# Nanobody edits against a bacterial DUF4258 domain-containing protein

Target sequence: MTNAQPIAHYRISEHARNEMSRRQISESEITSVLAAPEQVEIVREGRAVYQSRFQIGDPPKLYLVRVFVDVDVIPPVVVTVYRTSKVAKYWGKE

Starting nanobody binder, numbered sequentially: QLQLVESGGGLVQPGGSLRLSCEASGFTSGIQGMGWYRQAPGKQRELVAFIGLEGGTNYADSVKGRFTISRDNAKNTVYLQMNSLRPEDTAIYYCATLVLLNRGVFTTYLYWGKGTPVTVSS

Co-folded model of the target and the binder:
């Protein structure tokens, strides 16, 4: 049983908003990852990455959305985001 | 006031197929995606499939290649095509919608349907 702790209440930093615009990552993608993360990794004390795999297109192509969150503040703050086709590079073993 | 109406469940033999549908109605603004979860007796509710606004899909590893989630472009309706059904797919299947409120701070809610039972038995 994997119990990733979802985040339902959060802010998005100005830097993360700029990255979302530059990388064309929507609020809905961030919301989806935070509400139902497939994996959560602690990258350092107080900061976690929430990530989930998604498929799109025909044929479907797999990509990973990674959302970096400072979880030691209330509400948690999304500090940066990115999307990558290099899923295996970042996908943690279970 | 958001309402979810599920249909399509039932009894089917192993190897068979079912198609579930779920229509979201009422106050639907703010919906970010829709999906299906399932809960077998004595087990925790688990994600089966999800489709977001941009059309990106996510599937549990146990159903990849057998189940397909899709969305009606013009409606808040989602479908789950379940092929090659196995006894371990037996569960109550719940439609779920993810709703976002942005009032400076983002707040999300996951709304659930009442569930539709699926039984795969020989």
């Amino acid at each position: 049983m994997t119990n990733a702790q979802p985040i339902a209440h959060y802010r998005i930093s100005e830097h993360a908003r700029n990255e979302m615009s530059r990388r064309q990552i929507s609020e809905s993608e961030i919301t989806s990852v935070l509400a139902a993360p497939e994996q959560v990794e602690i990258v350092r004390e107080g900061r976690a990455v929430y990530q989930s795999r998604f498929q799109i297109g025909d044929p479907p192509k797999l990509y990973l959305v990674r959302v970096f969150v400072d979880v030691d503040v209330i509400p948690p703050v999304v500090v940066t985001v990115y999307r990558t086709s290099k899923v295996a590079k970042y996908w943690g073993k279970e | 006031q958001l309402q979810l109406v599920e249909s399509g469940g039932g009894l089917v033999q192993p190897g068979g197929s079912l198609r579930l549908s779920c229509e979201a109605s009422g106050f639907t603004s703010g919906i970010q995606g829709m999906g299906w979860y399932r809960q077998a007796p004595g087990k925790q509710r688990e994600l089966v499939a999800f489709i977001g606004l941009e059309g990106g899909t996510n599937y549990a590893d146990s159903v990849k290649g057998r189940f397909t989630i899709s969305r009606d472009n013009a409606k808040n309706t989602v479908y789950l095509q379940m092929n090659s059904l196995r006894p371990e797919d037996t569960a109550i299947y719940y439609c779920a919608t993810l709703v976002l409120l942005n009032r400076g701070v983002f707040t999300t809610y996951l709304y659930w349907g009442k569930g539709t039972p699926v039984t795969v038995s020989s």

All structures and binding effects here are computed rather than measured.

1. If we introduce G55H/N102Y, should we expect the starting binder to improve? Gly55 in its CDR2 loop grazes target Gln55 and Ile56, and Asn102 in CDR3 grazes target Glu27. Result: No, expect a steep decline. No reliable binding pose emerges. One of the added rings may not fit, but we cannot tell which edit is responsible.

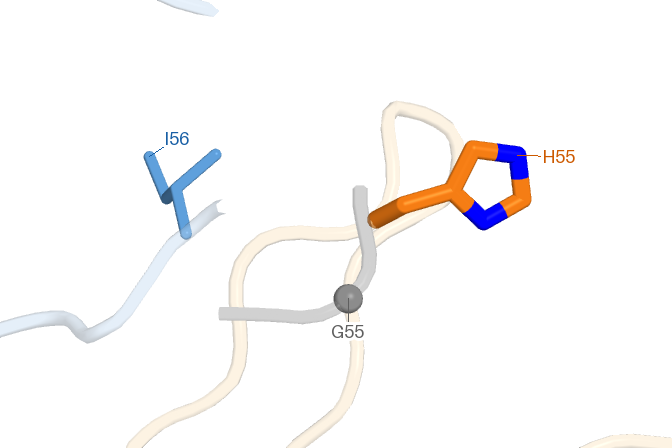
G55H beside target Ile56, with the old residue gray, the new one orange and the target blue. The close-ups each come from a single predicted structure, whose polar contacts are dashed; a bond that most other predictions lack is treated as absent in the text.

2. Does F106D help, hurt or make no difference? Binder Phe106 in CDR3 makes a backbone-to-backbone hydrogen bond with target Tyr10 and rests against Tyr10, Ile12 and Glu27. Result: It is predicted to hurt badly. The binder can no longer be placed with confidence. Aspartate probably gives up the ring's packing while bringing a negative charge near target Glu27.

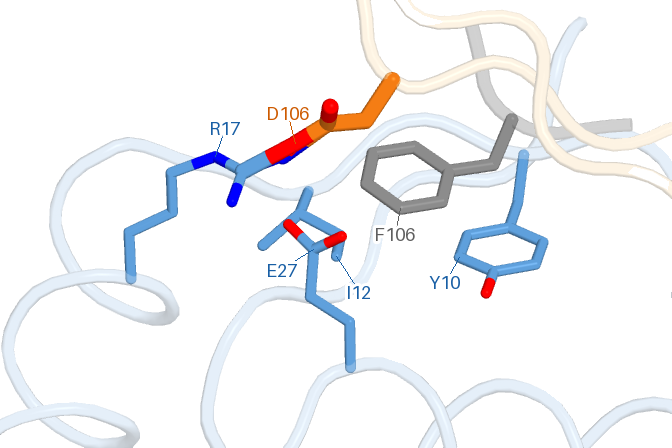
F106D among target Tyr10, Ile12, Arg17 and Glu27.

3. Is there any binding penalty from F50Y? Binder Phe50 in CDR2 lies against Ser32 on a target helix. Result: Yes, a large predicted penalty. The pose becomes uncertain. Tyrosine adds only a hydroxyl, which suggests that the ring's tip lacks either room or a hydrogen-bond partner.

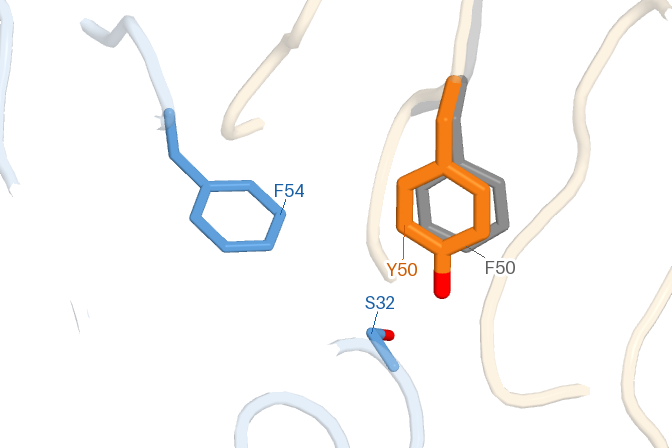
F50Y overlaid on the earlier pose, near target Ser32 and Phe54.

4. Should we expect N58G to improve the binder? Its CDR2 residue Asn58 hydrogen-bonds to target Glu38 and the backbone of target Arg53, and leans on target Phe54. Result: No, expect a sharp decline. No dependable complex is modelled. Glycine has no side chain to make those contacts and may also loosen the loop.

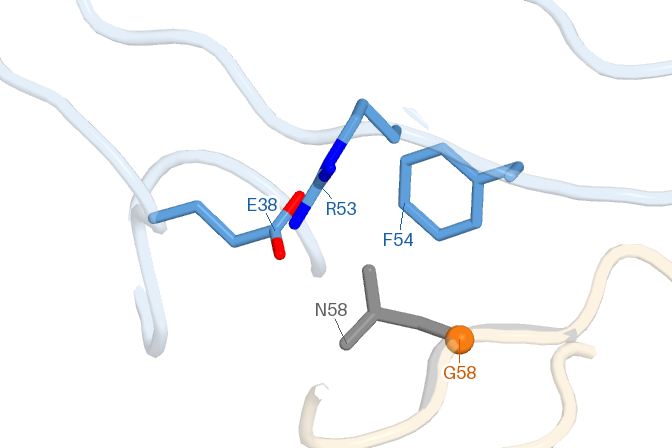
N58G overlaid on the earlier pose, with target Glu38, Arg53 and Phe54.

5. How would you rate T108F: helpful, harmful or neutral? Binder Thr108 in CDR3 pairs backbones with target Ala8 and touches target Thr31. Result: Very harmful, by prediction. The binder finds no clear placement. A bulky ring here probably pushes the paired backbones apart.

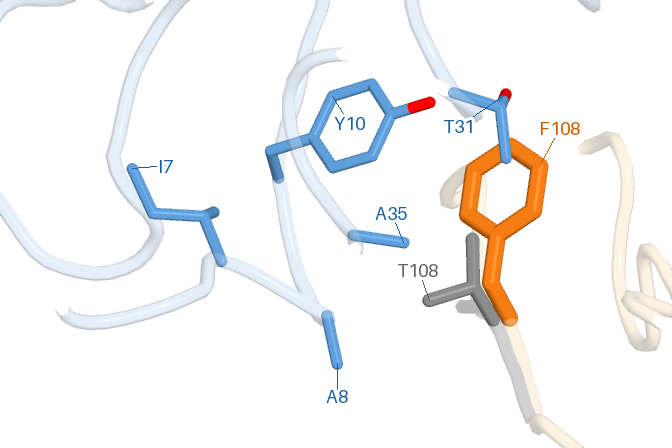
T108F overlaid on the earlier pose, near target Ala8, Tyr10 and Thr31.

6. Any binding penalty from L53I/N102D? Binder Leu53 in CDR2 rests on target Ser28, while binder Asn102 only brushes target Glu27. Result: None predicted, and no bonus either, so the start remains the best design so far. Ile53 keeps the Ser28 contact, Asp102 has no stable partner, and binder Arg103 gains a salt bridge to target Glu27. The contacts do not explain why that bridge brings no net gain.

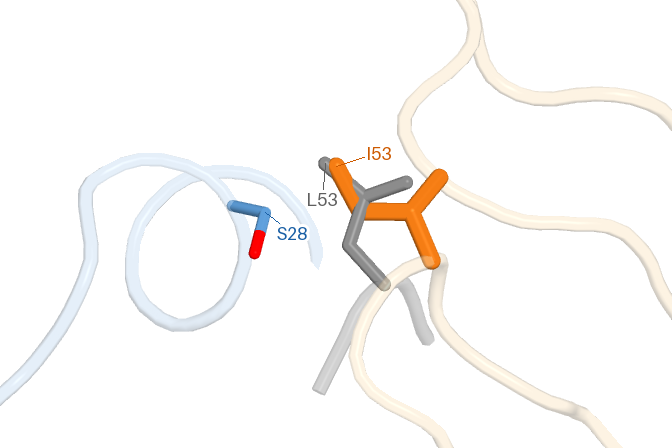
L53I beside target Ser28.

7. If we introduce L98S/V105Y, should binding improve? In the binder's CDR3, Leu98 covers target Thr31, Ser32 and Ala35, and Val105 meets target His9, Tyr10, Arg11 and Pro75. Result: No, expect a large decline. There is no trustworthy pose to inspect. Serine may lose the packing against the helix, tyrosine may crowd its neighbours, or both.

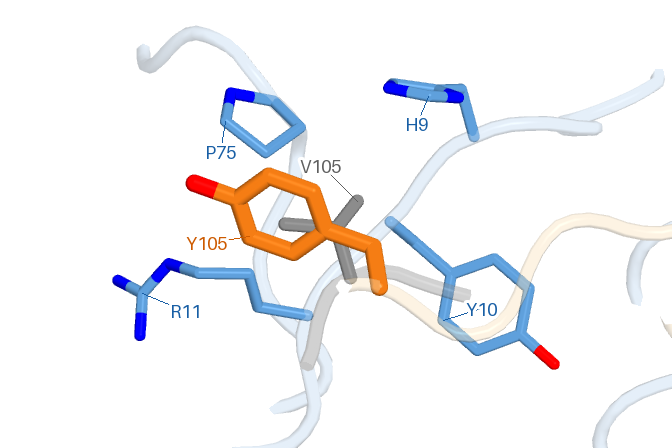
V105Y overlaid on the earlier pose, among target His9, Tyr10, Arg11 and Pro75.

8. Does E54Y help, hurt or change nothing? Binder Glu54 in CDR2 hydrogen-bonds to target Ser26 and Ser28 but sits near the like charge of target Glu29. Result: It hurts predicted binding severely. The pose is unresolved. Losing the polar contacts or accommodating a ring may cost more than removing the repulsion saves.

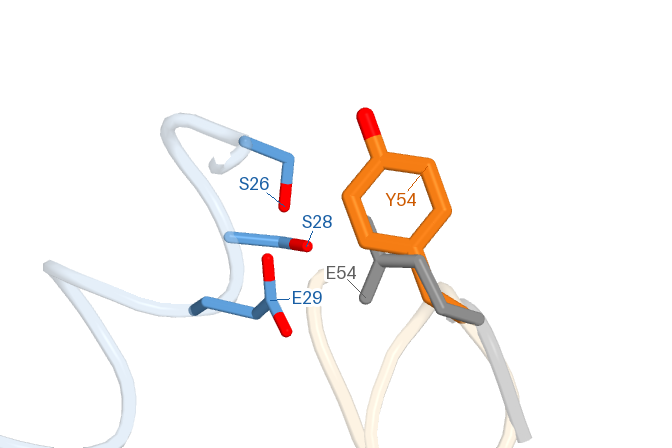
E54Y overlaid on the earlier pose, near target Ser26, Ser28 and Glu29.

9. Does G56D carry a binding penalty? Binder Gly56 in CDR2 lightly touches target Phe54, Gln55, Ile56 and Tyr63. Result: Yes, a heavy one is expected. No convincing pose remains. This largely nonpolar patch probably cannot repay the cost of stripping water from a charged side chain.

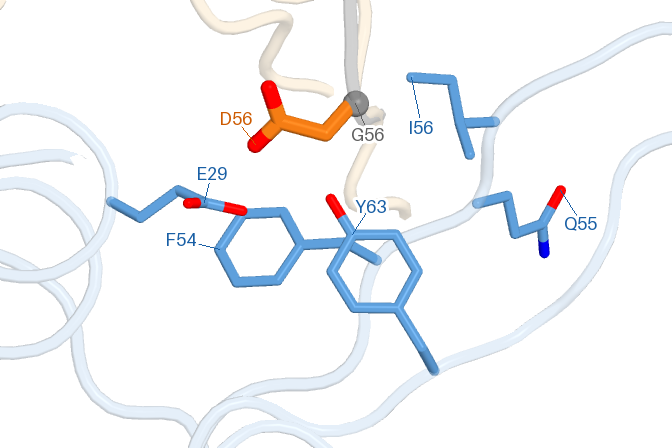
G56D overlaid on the earlier pose, near target Glu29, Phe54, Ile56 and Tyr63.

10. Should we expect improvement from G56A? Again we replace binder Gly56, with its faint contacts to target Phe54, Gln55, Ile56 and Tyr63. Result: Yes, improvement is expected, and this becomes the best design so far. Ala56 settles against target Phe54 and Ile56. Elsewhere, binder Phe106 reaches target Arg17, and binder Glu54 is no longer close to target Glu29. A small, uncharged methyl group seems to fill a gap that aspartate does not suit.

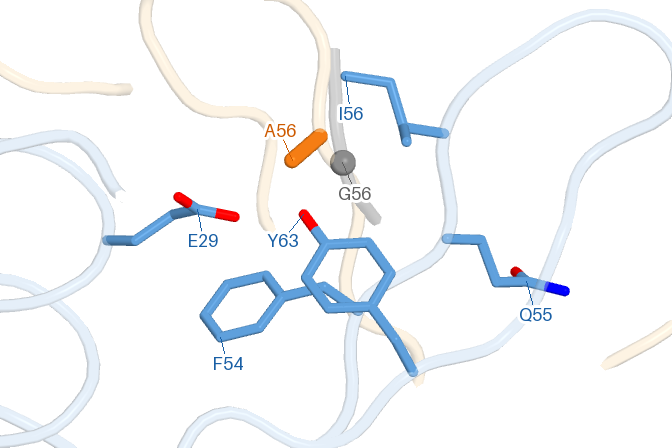
G56A near target Glu29, Phe54, Ile56 and Tyr63.

11. With Ala56 in place, is Y59L/F106Y helpful, harmful or neutral? Binder Tyr59 in CDR2 skims target Glu38 and Gln55. Binder Phe106 pairs backbones with target Tyr10 and lies among Tyr10, Ile12, Arg17 and Glu27. Result: Helpful, by prediction, and both edits carry forward. Tyr106 keeps those contacts and adds hydrogen bonds to target Arg17 and Glu27, while Leu59 just brushes target Gln55. The new hydroxyl is a plausible contributor, though neither edit is tested alone.

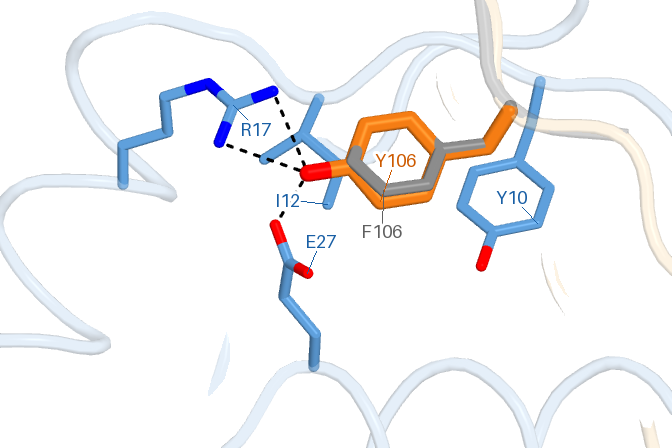
F106Y among target Tyr10, Ile12, Arg17 and Glu27.

12. Any binding penalty from L98N? Binder Leu98 spans Thr31, Ser32 and Ala35 on the target helix. Result: Yes, a penalty is predicted, so leucine stays. Asn98 hardly reaches those residues, and binder Asn58 loses its packing with target Phe54. Binder Gln32 now bonds to target Ser28 through its side chain instead of its backbone, while binder Leu100 and Thr107 gain packing against target Thr31 and His9, respectively. These adjustments apparently cannot replace leucine's nonpolar surface.

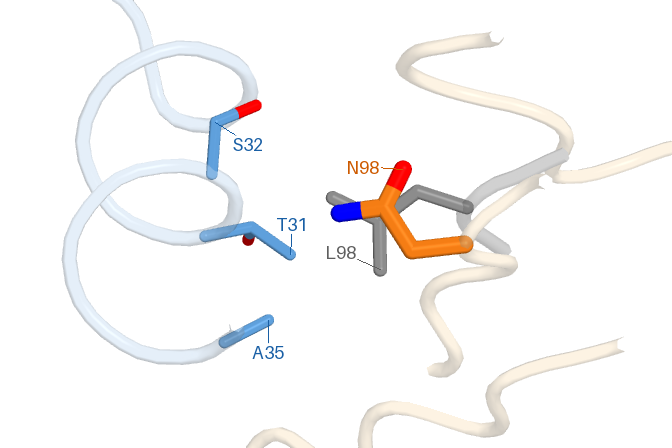
L98N beside target Thr31, Ser32 and Ala35.

13. If we introduce G52T, should the binder improve? Its Gly52 in CDR2 makes only glancing contact with target Ser28. Result: Yes, improvement is expected, and the edit joins the best design so far. Thr52 presses against Ser28, and binder Gln32 gains a hydrogen bond to the same serine. Threonine probably fills unused space and may steady the loop.

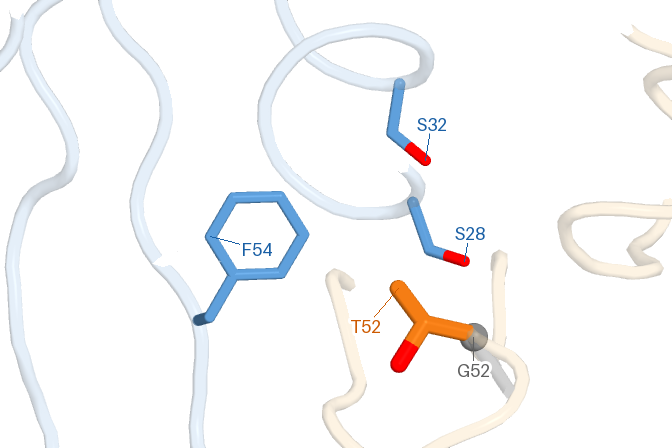
G52T near target Ser28, Ser32 and Phe54.

14. How would you rate V105I/T108V: helpful, harmful or neutral? Binder Val105 touches target His9, Tyr10 and Arg11, while binder Thr108 pairs backbones with target Ala8 and meets target Thr31. Result: Neutral in the prediction, so neither edit is kept. Ile105 contacts target Arg11 and Pro75. Val108 retains threonine's contacts and adds target Tyr10, and binder Leu100 meets target Glu27. Packing seems to be traded evenly, and the hydroxyl of Thr108 appears dispensable in this pair.

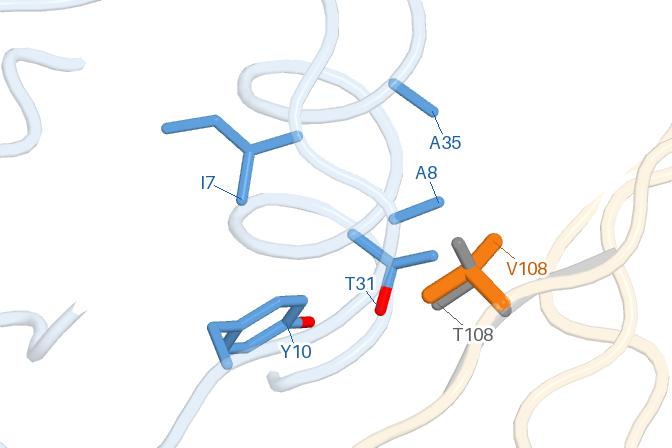
T108V near target Ala8, Tyr10 and Thr31.

15. Is there a binding penalty from L98T/Y106F? Binder Leu98 covers target Thr31, Ser32 and Ala35. Binder Tyr106 lies against target Tyr10, Ile12, Arg17 and Glu27, with side-chain hydrogen bonds to the last two. Result: Yes, a computed penalty, and both edits are dropped. Thr98 merely grazes target Thr31. Phe106 keeps its backbone pairing with target Tyr10 but loses the side-chain hydrogen bonds and the Arg17 contact. Either edit could account for the decline.

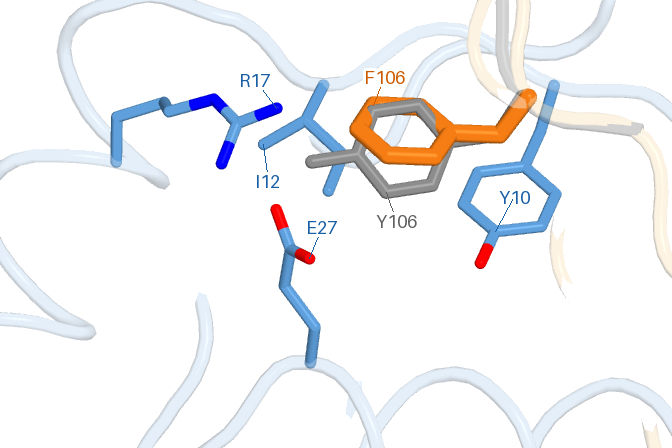
Y106F among target Tyr10, Ile12, Arg17 and Glu27.

16. Should we expect Q32R/E54S to improve the binder? Its Gln32 in CDR1 hydrogen-bonds to target Ser28 through both backbone and side chain, and rests on Ser28 and Thr31. Binder Glu54 hydrogen-bonds to target Ser26. Result: No, expect a large decline, so neither edit stays. Arg32 retains only the backbone bond and packing with Ser28. Ser54 scarcely reaches target Ser26 and Ile56, and binder Ala56 loses its packing with Ile56. The thinner hydrogen-bond network is a likely cause, but we cannot divide the blame.

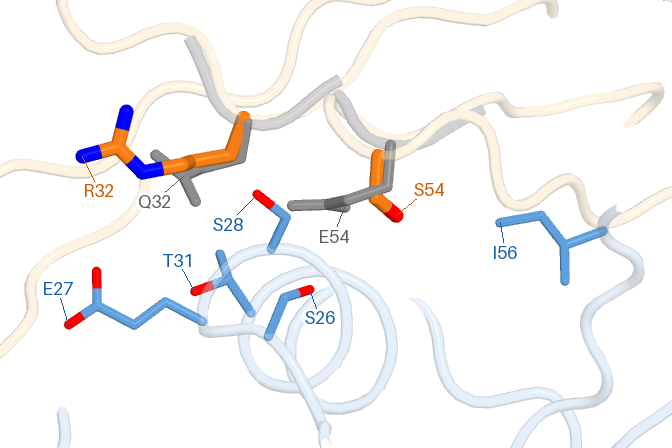
Q32R/E54S near target Ser26, Ser28, Thr31 and Ile56.

The best design overall carries G52T/G56A/Y59L/F106Y and is predicted to bind far better than the start.

Its sequence: QLQLVESGGGLVQPGGSLRLSCEASGFTSGIQGMGWYRQAPGKQRELVAFITLEGATNLADSVKGRFTISRDNAKNTVYLQMNSLRPEDTAIYYCATLVLLNRGVYTTYLYWGKGTPVTVSS

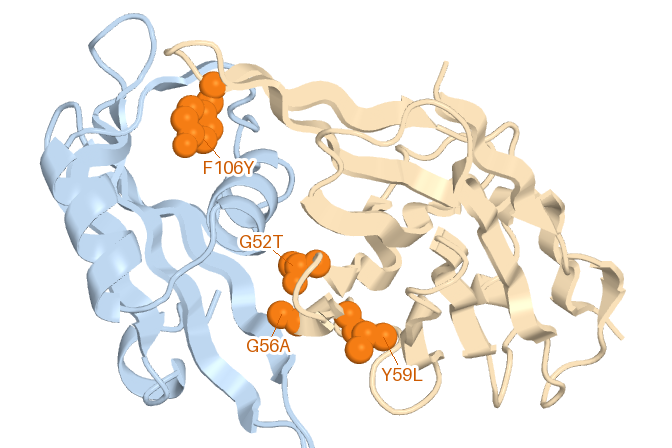
The whole final complex, with the target pale blue, the binder pale orange and the side chains that differ from the start as orange spheres.

What, then, does this target want from a binder? In CDR3, the predictions favor backbone pairing from positions 106 and 108 to target Tyr10 and Ala8. Position 106 suits an aromatic ring, probably best as tyrosine reaching target Arg17 and Glu27. Positions 105 and 108 suit compact, branched side chains, and position 98 suits leucine against the target helix.

In CDR2, the predictions favor modest additions where glycine leaves room: Thr52 against target Ser28, and Ala56 against target Phe54 and Ile56. They also favor keeping binder Phe50 and the hydrogen bonds of Glu54, Asn58 and probably CDR1's Gln32. They disfavor aspartate at binder positions 56 and 106, tyrosine at 50 and 54, phenylalanine at 108, glycine at 58, and small polar replacements for Leu98.